# An antibody Fv against an Acidobacteriota zinc-finger protein

The binder covers a largely helical surface of a zinc-finger domain-containing protein from an Acidobacteriota bacterium, where aromatic and aliphatic side chains lie among charged and polar ones. Every effect on binding described here is a prediction, drawn from structures that are themselves computed rather than measured.

Target sequence: MPDPKRRKDIKEKEFLGFAKSYLSEAFPNPQRNGCPRDSELTRMAEHPNETAHASVSQHLTRCSPCFNRYMELLAELKTRKAK

Starting Fv: VH: QVQLVQSGAEVKKPGSSVKVSCKASGGTFSSHAVSWVRQAPGQGLEWMGWILHYFRLANYAQKFQGRVIITADESSNTAYMELNSLKSEDTAVYYCAKEMFYVSFSHLAFFPGALDIWGQGTMVTVSS VL: DIVLTQTPLSLPVSLGDQASISCRSSQSVLHSDGNTLLHWYLQKPGQSPKLLIYKVSNRFSGVPDRFSGSGSGTDFTLKISRVEAEDLGVYFCSQADETGLTTFGAGTKLELK

A model of the two together, with the target as the first chain:
């Protein structure tokens, strides 16, 4: 049975990991309803404060394929900046 | 312990916009969700939306869809709420609040839970 | 949208009284994973709200044990076993759905007779 103290520790230490796991799987969206173009995801990843629209951001919290693509774009940006 | 400090009070004309800031001190927003909640004078609490600060992903109450933009600046550890096309009924105190997280036993859930730390509030007055 | 209805809207008490505040939802707030994200806040005059109870019955850190929460499905209760002066203010319930979209009850003002 889960330990309430252990659950609190997991939540505090591993939020990003839990969030990534959940968003990457919970919303398969097999009909691809409302999916933005790849160029919109790229723009959001590259220019988050200039191009972040409410609808694209909200869609990413409800569409795992789009969230996974967005995370790929963020990872590509981190690799470029490290060089 | 994390403390949330908001920008100062603002007086605005109808049709204009306001942008309220919320800076975390004594900790970081990067592993947290931040909600924005408003309270009109003498009235109850109204949730506006939340942002996953690290991912810069926001979700909004339907009432505010299209008028509110919630953003994050990770380098300054600051969240922002911008409300556009202001009306007199937008006169309220605007709060930012940090969310407690929960883990589901059947799913690893990240969903924002209870709002455990609140900013001091920012009064926005919209008057002609 | 899920509507939370609090009763009473105003609750006059004497210090030392037991108080009971109801929060009812327009539909079940039991999530598919068995969680219920039903929370209680206290807002004292001139202050920001403060968390009291999270997930129906869990007291937040520093909250006295005279506060207790209970309920399930659509029907939830906050109880204060012996009201103290520091407990006066407005109590709000809230719920979050599985995507984190949140609504608040209208509030219950706990005040002296």
């Amino acid at each position: 049975m889960p330990d309430p103290k252990r659950r609190k520790d997991i939540k505090e230490k591993e939020f990003l990991g839990f969030a990534k796991s959940y968003l990457s799987e919970a919303f398969p969206n097999p009909q691809r309803n409302g999916c933005p173009r790849d160029s919109e995801l790229t723009r959001m990843a590259e220019h988050p404060n200039e191009t972040a629209h409410a609808s694209v951001s909200q869609h990413l919290t409800r569409c795992s394929p789009c969230f996974n693509r967005y995370m790929e774009l963020l990872a590509e940006l981190k690799t470029r900046k490290a060089k | 312990q994390v403390q949330l400090v908001q920008s100062g009070a603002e007086v605005k004309k109808p049709g204009s916009s306001v942008k309220v800031s919320c800076k975390a001190s004594g900790g970081t927003f990067s592993s947290h969700a931040v909600s924005w909640v408003r309270q009109a004078p003498g009235q109850g609490l109204e949730w506006m939306g939340w942002i996953l600060h690290y991912f810069r992903l926001a979700n909004y109450a339907q009432k505010f869809q299209g008028r509110v933009i919630i953003t994050a600046d990770e380098s300054s550890n600051t969240a922002y709420m911008e409300l556009n096309s202001l009306k007199s009924e937008d006169t309220a105190v605007y709060y930012c609040a940090k969310e407690m997280f929960y883990v589901s036993f059947s799913h690893l859930a990240f969903f924002p839970g209870a709002l455990d730390i609140w900013g001091q509030g920012t009064m926005v007055t919209v008057s002609s | 949208d899920i509507v939370l209805t609090q009763t009473p809207l105003s609750l006059p008490v004497s210090l030392g009284d037991q108080a009971s505040i109801s929060c009812r939802s327009s539909q079940s707030v039991l999530h598919s994973d068995g969680n219920t994200l039903l929370h209680w806040y206290l807002q004292k005059p001139g202050q920001s709200p403060k968390l009291l109870i999270y997930k129906v019955s869990n007291r937040f850190s520093g909250v006295p044990d005279r506060f207790s929460g209970s309920g399930s499905g659509t029907d939830f209760t906050l109880k204060i076993s012996r009201v103290e002066a520091e407990d006066l203010g407005v109590y709000f319930c809230s719920q979050a759905d599985e995507t984190g979209l949140t609504t608040f009850g209208a509030g219950t003002k706990l005040e002296l007779k």

Binder residues are marked HC (heavy chain) or LC (light chain), and unmarked residues belong to the target. Numbering runs sequentially along each chain, without an antibody scheme. Each candidate is made from, and compared with, the parent, meaning the best design so far.

## The heavy-chain loops

Candidate 1 is HC A58L + V103I + L108F + F111Y. In the parent, the HC Ala58 backbone hydrogen-bonds to target Ser57 and Gln58. In CDR-H3, HC Val103 lies against Lys11 and Phe18, HC Leu108 grazes Phe18 and Tyr22, and HC Phe111 rests on Tyr22. The result is a large predicted loss. The complex cannot be modeled with confidence, so no contact explains it.

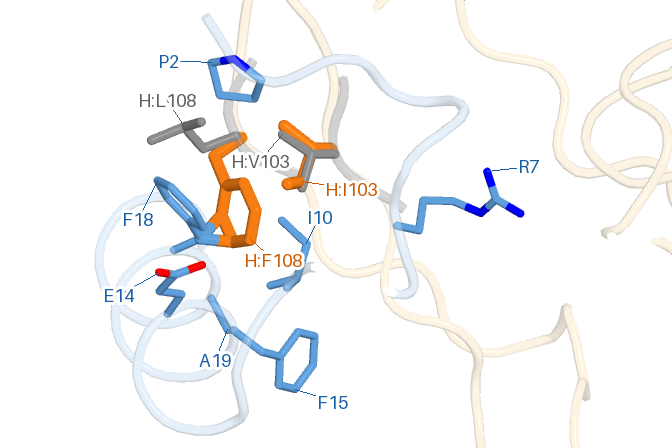
HC V103I + L108F near target Phe15 and Phe18, with old side chains in gray, new ones in orange and target residues in blue. Here and below, any dashes link polar atoms that lie close in one sampled model; the text goes by what most predictions agree on, which may be fewer bonds.

Candidate 2 combines HC Y54R + F55Y with LC L101Y. In CDR-H2, HC Tyr54 touches Leu16, while HC Phe55 sits in a pocket formed by Leu16, Ala19, Phe67 and Met71. LC Leu101 makes no lasting contact. These swaps are predicted to diminish binding sharply, and no reliable placement emerges. Burying a hydroxyl in the nonpolar pocket may be costly, though the other swaps could also be responsible.

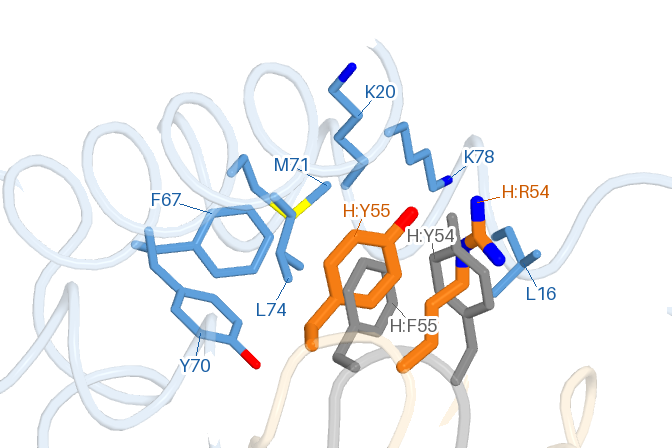
HC F55Y + Y54R, overlaid on the parent's pose, beside target Leu16, Phe67, Tyr70 and Met71.

## CDR-H3 and the aromatic helix face

Candidate 3 carries HC Y102G + F110R. HC Tyr102 has no steady partner, whereas HC Phe110 spreads across Phe15, Phe18, Ala19, Tyr22 and Leu23. Predicted binding is essentially unchanged, and the parent stays. HC Arg110 keeps only Tyr22, while HC Phe105 picks up Phe18. The lost ring apparently contributes less than its broad contact suggests.

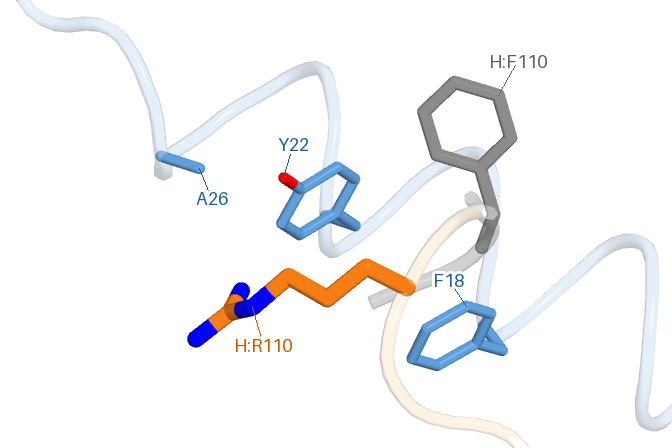
HC F110R near target Phe18 and Tyr22, with the parent overlaid on the new pose.

Candidate 4 is HC R56I + F101W + F110M + F111V. HC Arg56 lies on Pro48, HC Phe101 on Lys11 and Phe15, HC Phe110 across the aromatic face, and HC Phe111 on Tyr22. A predicted loss follows. HC Ile56 retains Pro48, but HC Trp101 lets go of Lys11, HC Met110 gives up Tyr22 and Leu23, and HC Val111 has no stable contact. Uncovering Tyr22 is a plausible cause.

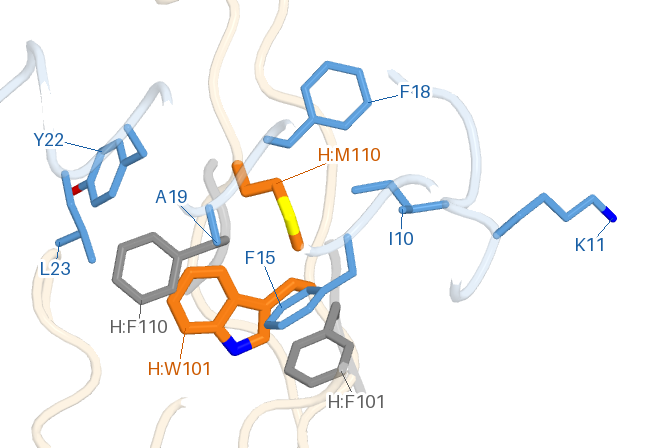
HC F110M + F101W against target Lys11, Phe15, Phe18 and Tyr22.

Candidate 5 makes the swaps HC F101V + V103R + F110S. The old residues together cover the helix from Lys11 to Leu23, with HC Val103 on Lys11 and Phe18. The set is predicted to boost binding and becomes the parent. HC Val101 keeps Lys11 and Phe15, and HC Arg103 forms a salt bridge with Glu14 and a backbone hydrogen bond to Lys11. HC Ser110 touches only Tyr22, while HC Phe111 now reaches Phe15, Phe18 and Ala19. Both the charge pair and the room made for the neighboring ring may contribute.

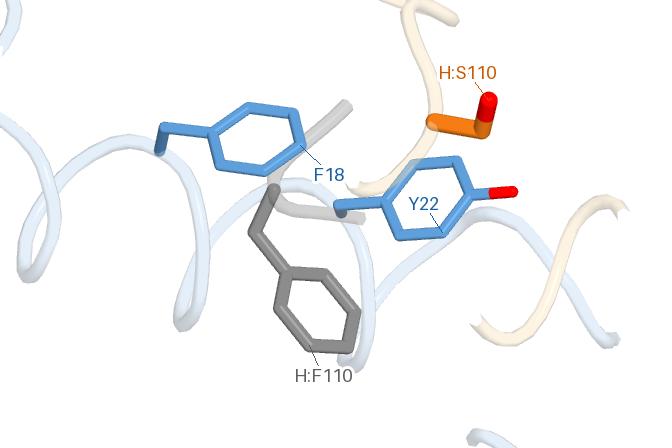
HC F110S beside target Phe18 and Tyr22, with the parent overlaid on the new pose.

## CDR-H2 and its neighboring loops

Candidate 6 is HC Y54L + L108F + D116N. In this parent, HC Tyr54 touches Leu16 and hydrogen-bonds to Lys78, HC Leu108 skims Tyr22, and HC Asp116 has no regular contact. Binding is predicted to diminish. HC Phe108 reaches Phe18, and HC Leu54 keeps Leu16 but cannot bond to Lys78. Losing the tyrosine hydroxyl may outweigh the added packing, or removing the aspartate's charge may disturb CDR-H3.

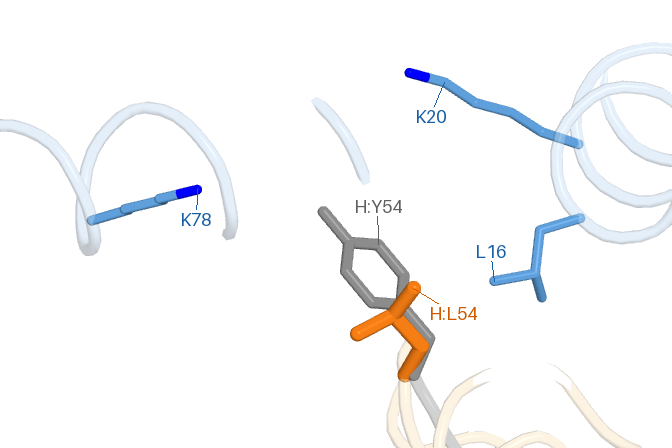
HC Y54L with target Leu16, Lys20 and Lys78.

Candidate 7 joins HC R56Y + L108F + S110A to LC T99L. HC Arg56 contacts Pro48, HC Ser110 and, faintly, HC Leu108 meet Tyr22, and LC Thr99 lies against Phe27 and Arg62. The outcome is a predicted gain, and all four swaps carry forward. HC Tyr56 stays on Pro48, HC Ala110 stays on Tyr22, HC Phe108 engages Phe15 and Phe18, and LC Leu99 adds Thr61. Better nonpolar packing is the likely reason, since rings suit both proline and phenylalanine. HC L108F also appears in two losing candidates, so it does not ensure a gain.

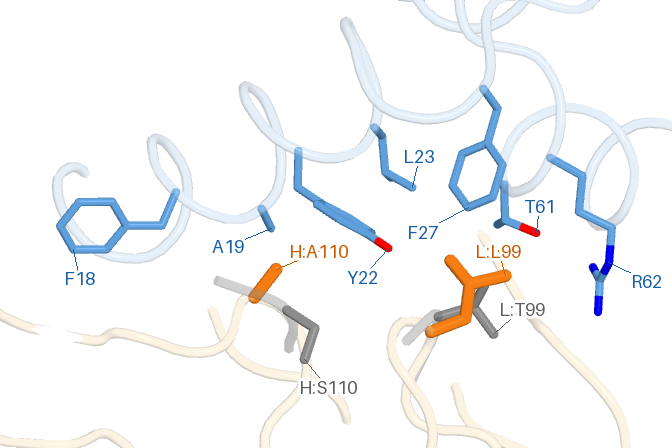
LC T99L and HC S110A among target Tyr22, Phe27, Thr61 and Arg62.

Candidate 8 carries HC A58S + F108A + A110W. The HC Ala58 backbone bonds to Ser57, HC Phe108 covers Phe15 and Phe18, and HC Ala110 touches Tyr22. This gives a predicted loss. HC Ser58 adds a hydrogen bond to Ser57, and HC Trp110 takes over the rings that HC Ala108 vacates, but HC Phe111 loses Tyr22 and Leu23. The bulky tryptophan seems to displace its neighbor.

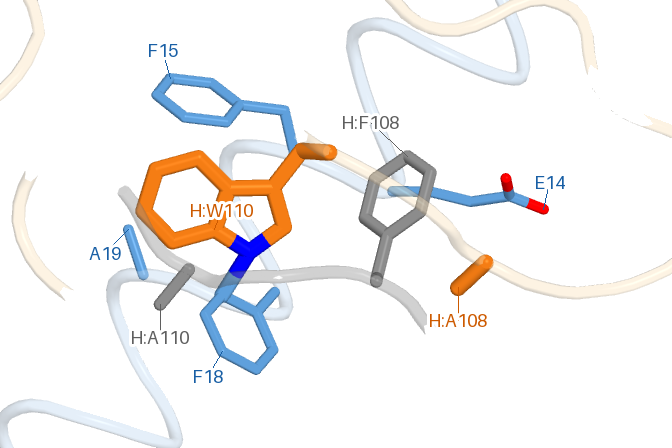
HC A110W + F108A near target Phe15 and Phe18, with the parent overlaid on the new pose.

Candidate 9 is HC F55W + F105D. HC Phe55 now touches Leu16, Lys20 and Met71, with a backbone hydrogen bond to Tyr70, and HC Phe105 leans on Phe18. The pair is predicted to boost binding, making this the new parent. HC Trp55 keeps the old contacts and adds Ala19, Phe67 and Leu74, while HC Asp105 has no steady partner. The larger indole probably fills the pocket more completely, although neither swap is tested alone.

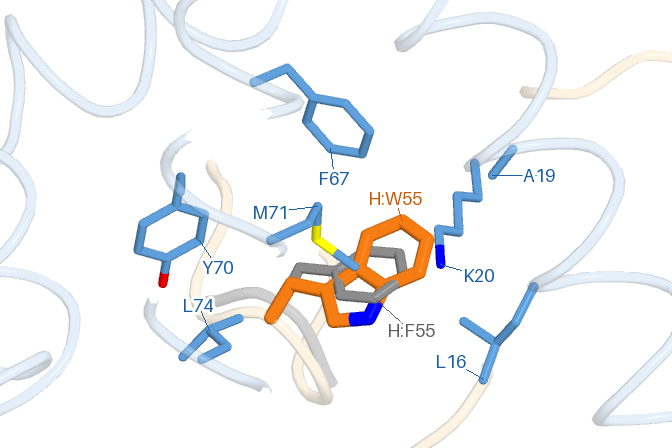
HC F55W among target Leu16, Ala19, Phe67, Met71 and Leu74.

## CDR-L3 and the heavy chain beside it

Candidate 10 pairs HC P112G with LC L99G. HC Pro112 rests on Phe15, and LC Leu99 on Phe27 and Arg62. The swaps bring a predicted loss. HC Gly112 and HC Val101 both lose Phe15, and LC Gly99 only brushes the target. Glycine removes packing surface and may also loosen both loops.

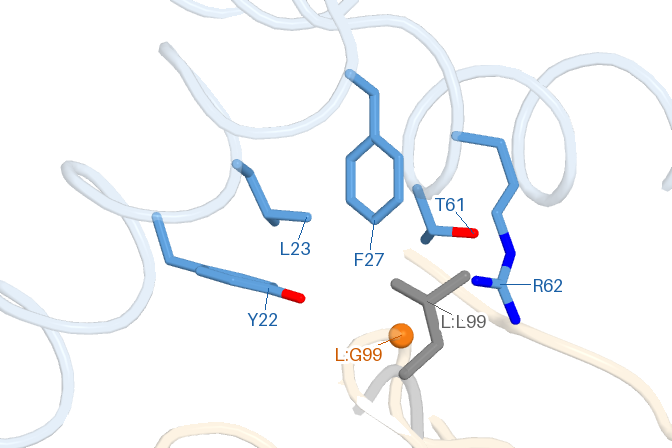
LC L99G beside target Tyr22, Phe27 and Arg62.

Candidate 11 is HC N59G + A110F. HC Asn59 hydrogen-bonds to Thr61 and Arg62, and HC Ala110 fits against Ala19 and Tyr22. The change is predicted to diminish binding. HC Gly59 makes neither bond. HC Phe110 reaches Phe15 and Phe18, while HC Phe111 loses Tyr22 and Leu23, as in candidate 8. Missing hydrogen bonds and crowding in CDR-H3 are both plausible costs.

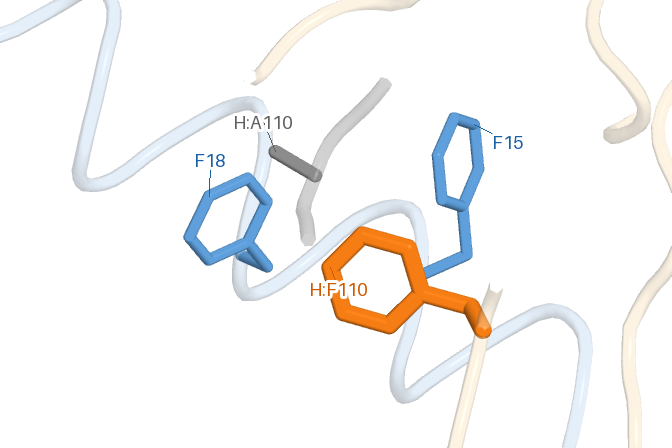
HC A110F against target Phe15 and Phe18, with the parent overlaid on the new pose.

Candidate 12 combines HC V101E + R103V + F108L with LC L99G. HC Val101 touches Lys11 and Phe15, HC Arg103 pairs with Glu14, HC Phe108 meets Phe18, and LC Leu99 covers Phe27 and Arg62. The result is a predicted loss. HC Leu108 keeps Phe18, but the Glu14 salt bridge disappears, and HC Glu101 and LC Gly99 make only glancing contact. A new bridge from LC Asp97 to Arg62 apparently cannot compensate.

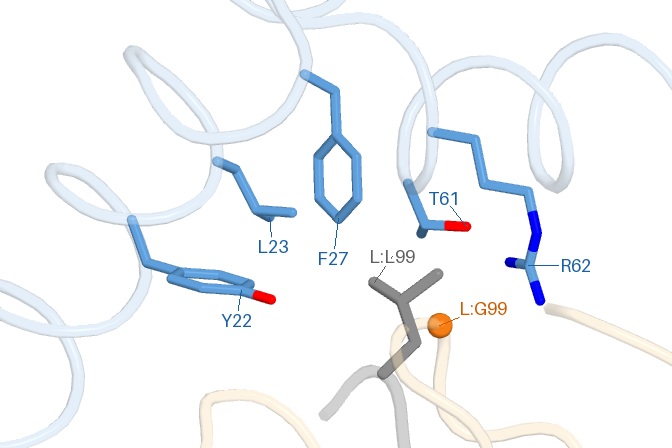
LC L99G near target Phe27, Thr61 and Arg62.

Candidate 13 carries LC E98G + G100E. LC Glu98 hydrogen-bonds to Tyr22, and LC Gly100 has no persistent contact. Moving the acid along the loop is predicted to diminish binding. LC Glu100 touches Phe27 and forms a salt bridge with Arg62, but LC Leu99 shifts from those residues to Leu23, and the Tyr22 bond is gone. The new charge pair seems to be worth less than what it replaces.

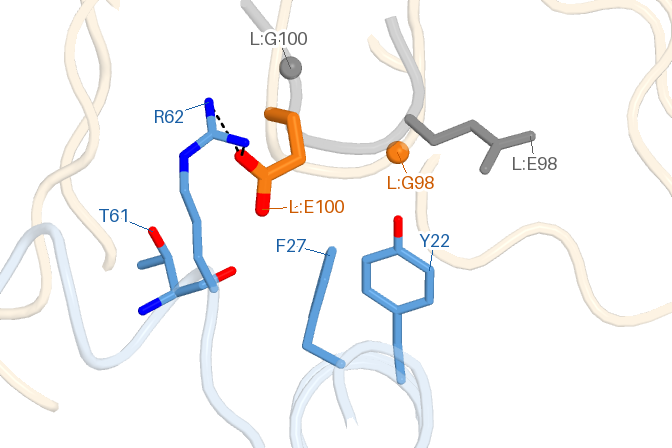
LC G100E + E98G with target Tyr22, Phe27 and Arg62.

Candidate 14 pairs HC Y56K with LC L99Y. HC Tyr56 lies on Pro48, and LC Leu99 on Phe27 and Arg62. A predicted loss results. Both new residues keep those partners, and HC Lys56 even adds a backbone hydrogen bond to Ser57, so the contacts do not explain the outcome.

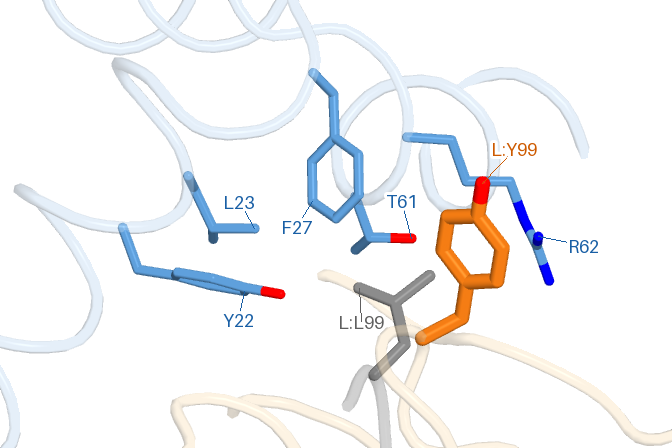
LC L99Y beside target Phe27, Thr61 and Arg62.

## In and around CDR-H2

Candidate 15 is HC A33T + L52G. Neither HC Ala33, in CDR-H1, nor HC Leu52 touches the target consistently in the parent. The predicted loss is large. The new residues make no steady contact either, and the departure of HC Ser31 from Glu12 hardly accounts for the size of the effect. These positions may instead support the shape of the binding loops.

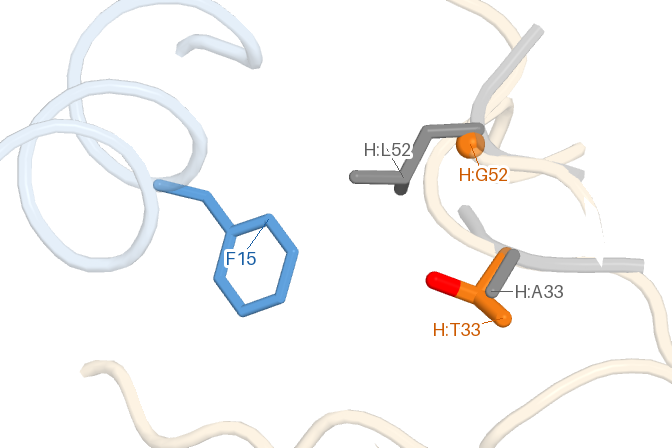
HC L52G + A33T near target Phe15.

Candidate 16 carries HC Y56A + F111L. HC Tyr56 covers Pro48, and HC Phe111 covers Tyr22 and Leu23. The swaps are predicted to diminish binding. HC Ala56 scarcely reaches the target, HC Leu111 shifts to Phe15 and Ala19, and HC Ala110 loses Tyr22. Thinner packing at Pro48 and Tyr22 is the likely cause.

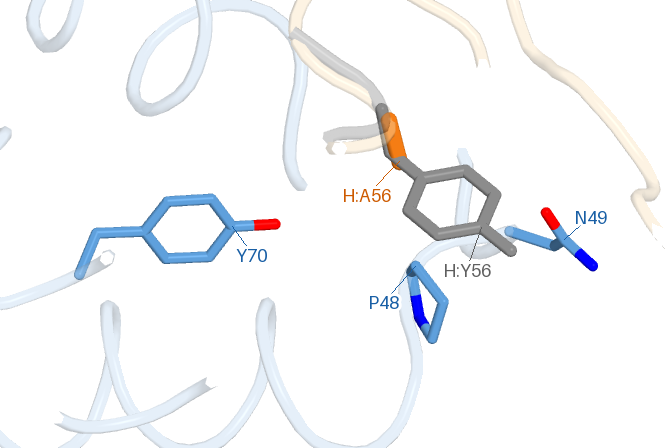
HC Y56A with target Pro48, Asn49 and Tyr70.

## The whole interface

Candidate 9 is the best design overall, a large predicted gain over the start, with an interface modeled at moderate confidence. It carries HC F55W + R56Y + F101V + V103R + F105D + L108F + F110A and LC T99L.

Final Fv: VH: QVQLVQSGAEVKKPGSSVKVSCKASGGTFSSHAVSWVRQAPGQGLEWMGWILHYWYLANYAQKFQGRVIITADESSNTAYMELNSLKSEDTAVYYCAKEMVYRSDSHFAAFPGALDIWGQGTMVTVSS VL: DIVLTQTPLSLPVSLGDQASISCRSSQSVLHSDGNTLLHWYLQKPGQSPKLLIYKVSNRFSGVPDRFSGSGSGTDFTLKISRVEAEDLGVYFCSQADELGLTTFGAGTKLELK

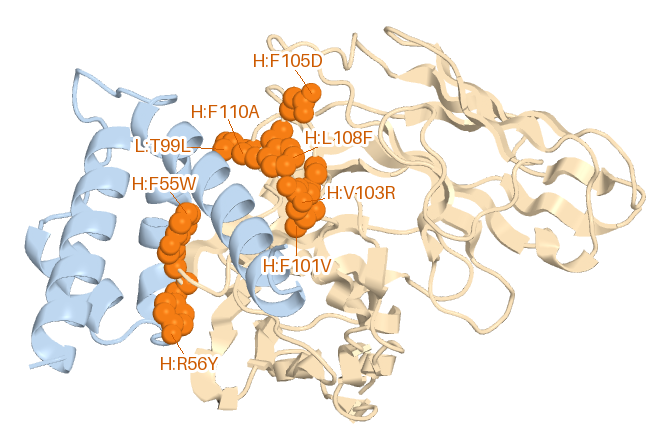
The final complex, with the target in pale blue, the binder in pale orange and side chains that differ from the start as orange spheres.

Every candidate changes several residues, so preferences at single positions are inferences. In CDR-H2, the predictions favor HC Trp55 in the pocket lined by Leu16, Ala19, Phe67, Met71 and Leu74, flanked by HC Tyr54 on Leu16 and HC Tyr56 on Pro48. HC Leu57, never varied, contacts Leu60 and Phe67, and HC Asn59 supplies hydrogen bonds to Thr61 and Arg62.

Along the aromatic helix, they favor a compact hydrophobic residue at HC 101, an arginine at HC 103 for Glu14, and phenylalanines at HC 108 and HC 111. A small residue at HC 110 appears to leave those rings room, and HC Pro112 adds packing on Phe15. On the light chain, LC Glu98 bonds to Tyr22, and a medium-sized aliphatic side chain at LC 99 suits Phe27 and Arg62.

The predictions argue against bulky rings at HC 110, glycine in place of packing or hydrogen-bonding side chains, and salt bridges gained at the expense of existing contacts. They also favor keeping HC Ala33 and HC Leu52, which may matter without touching the target.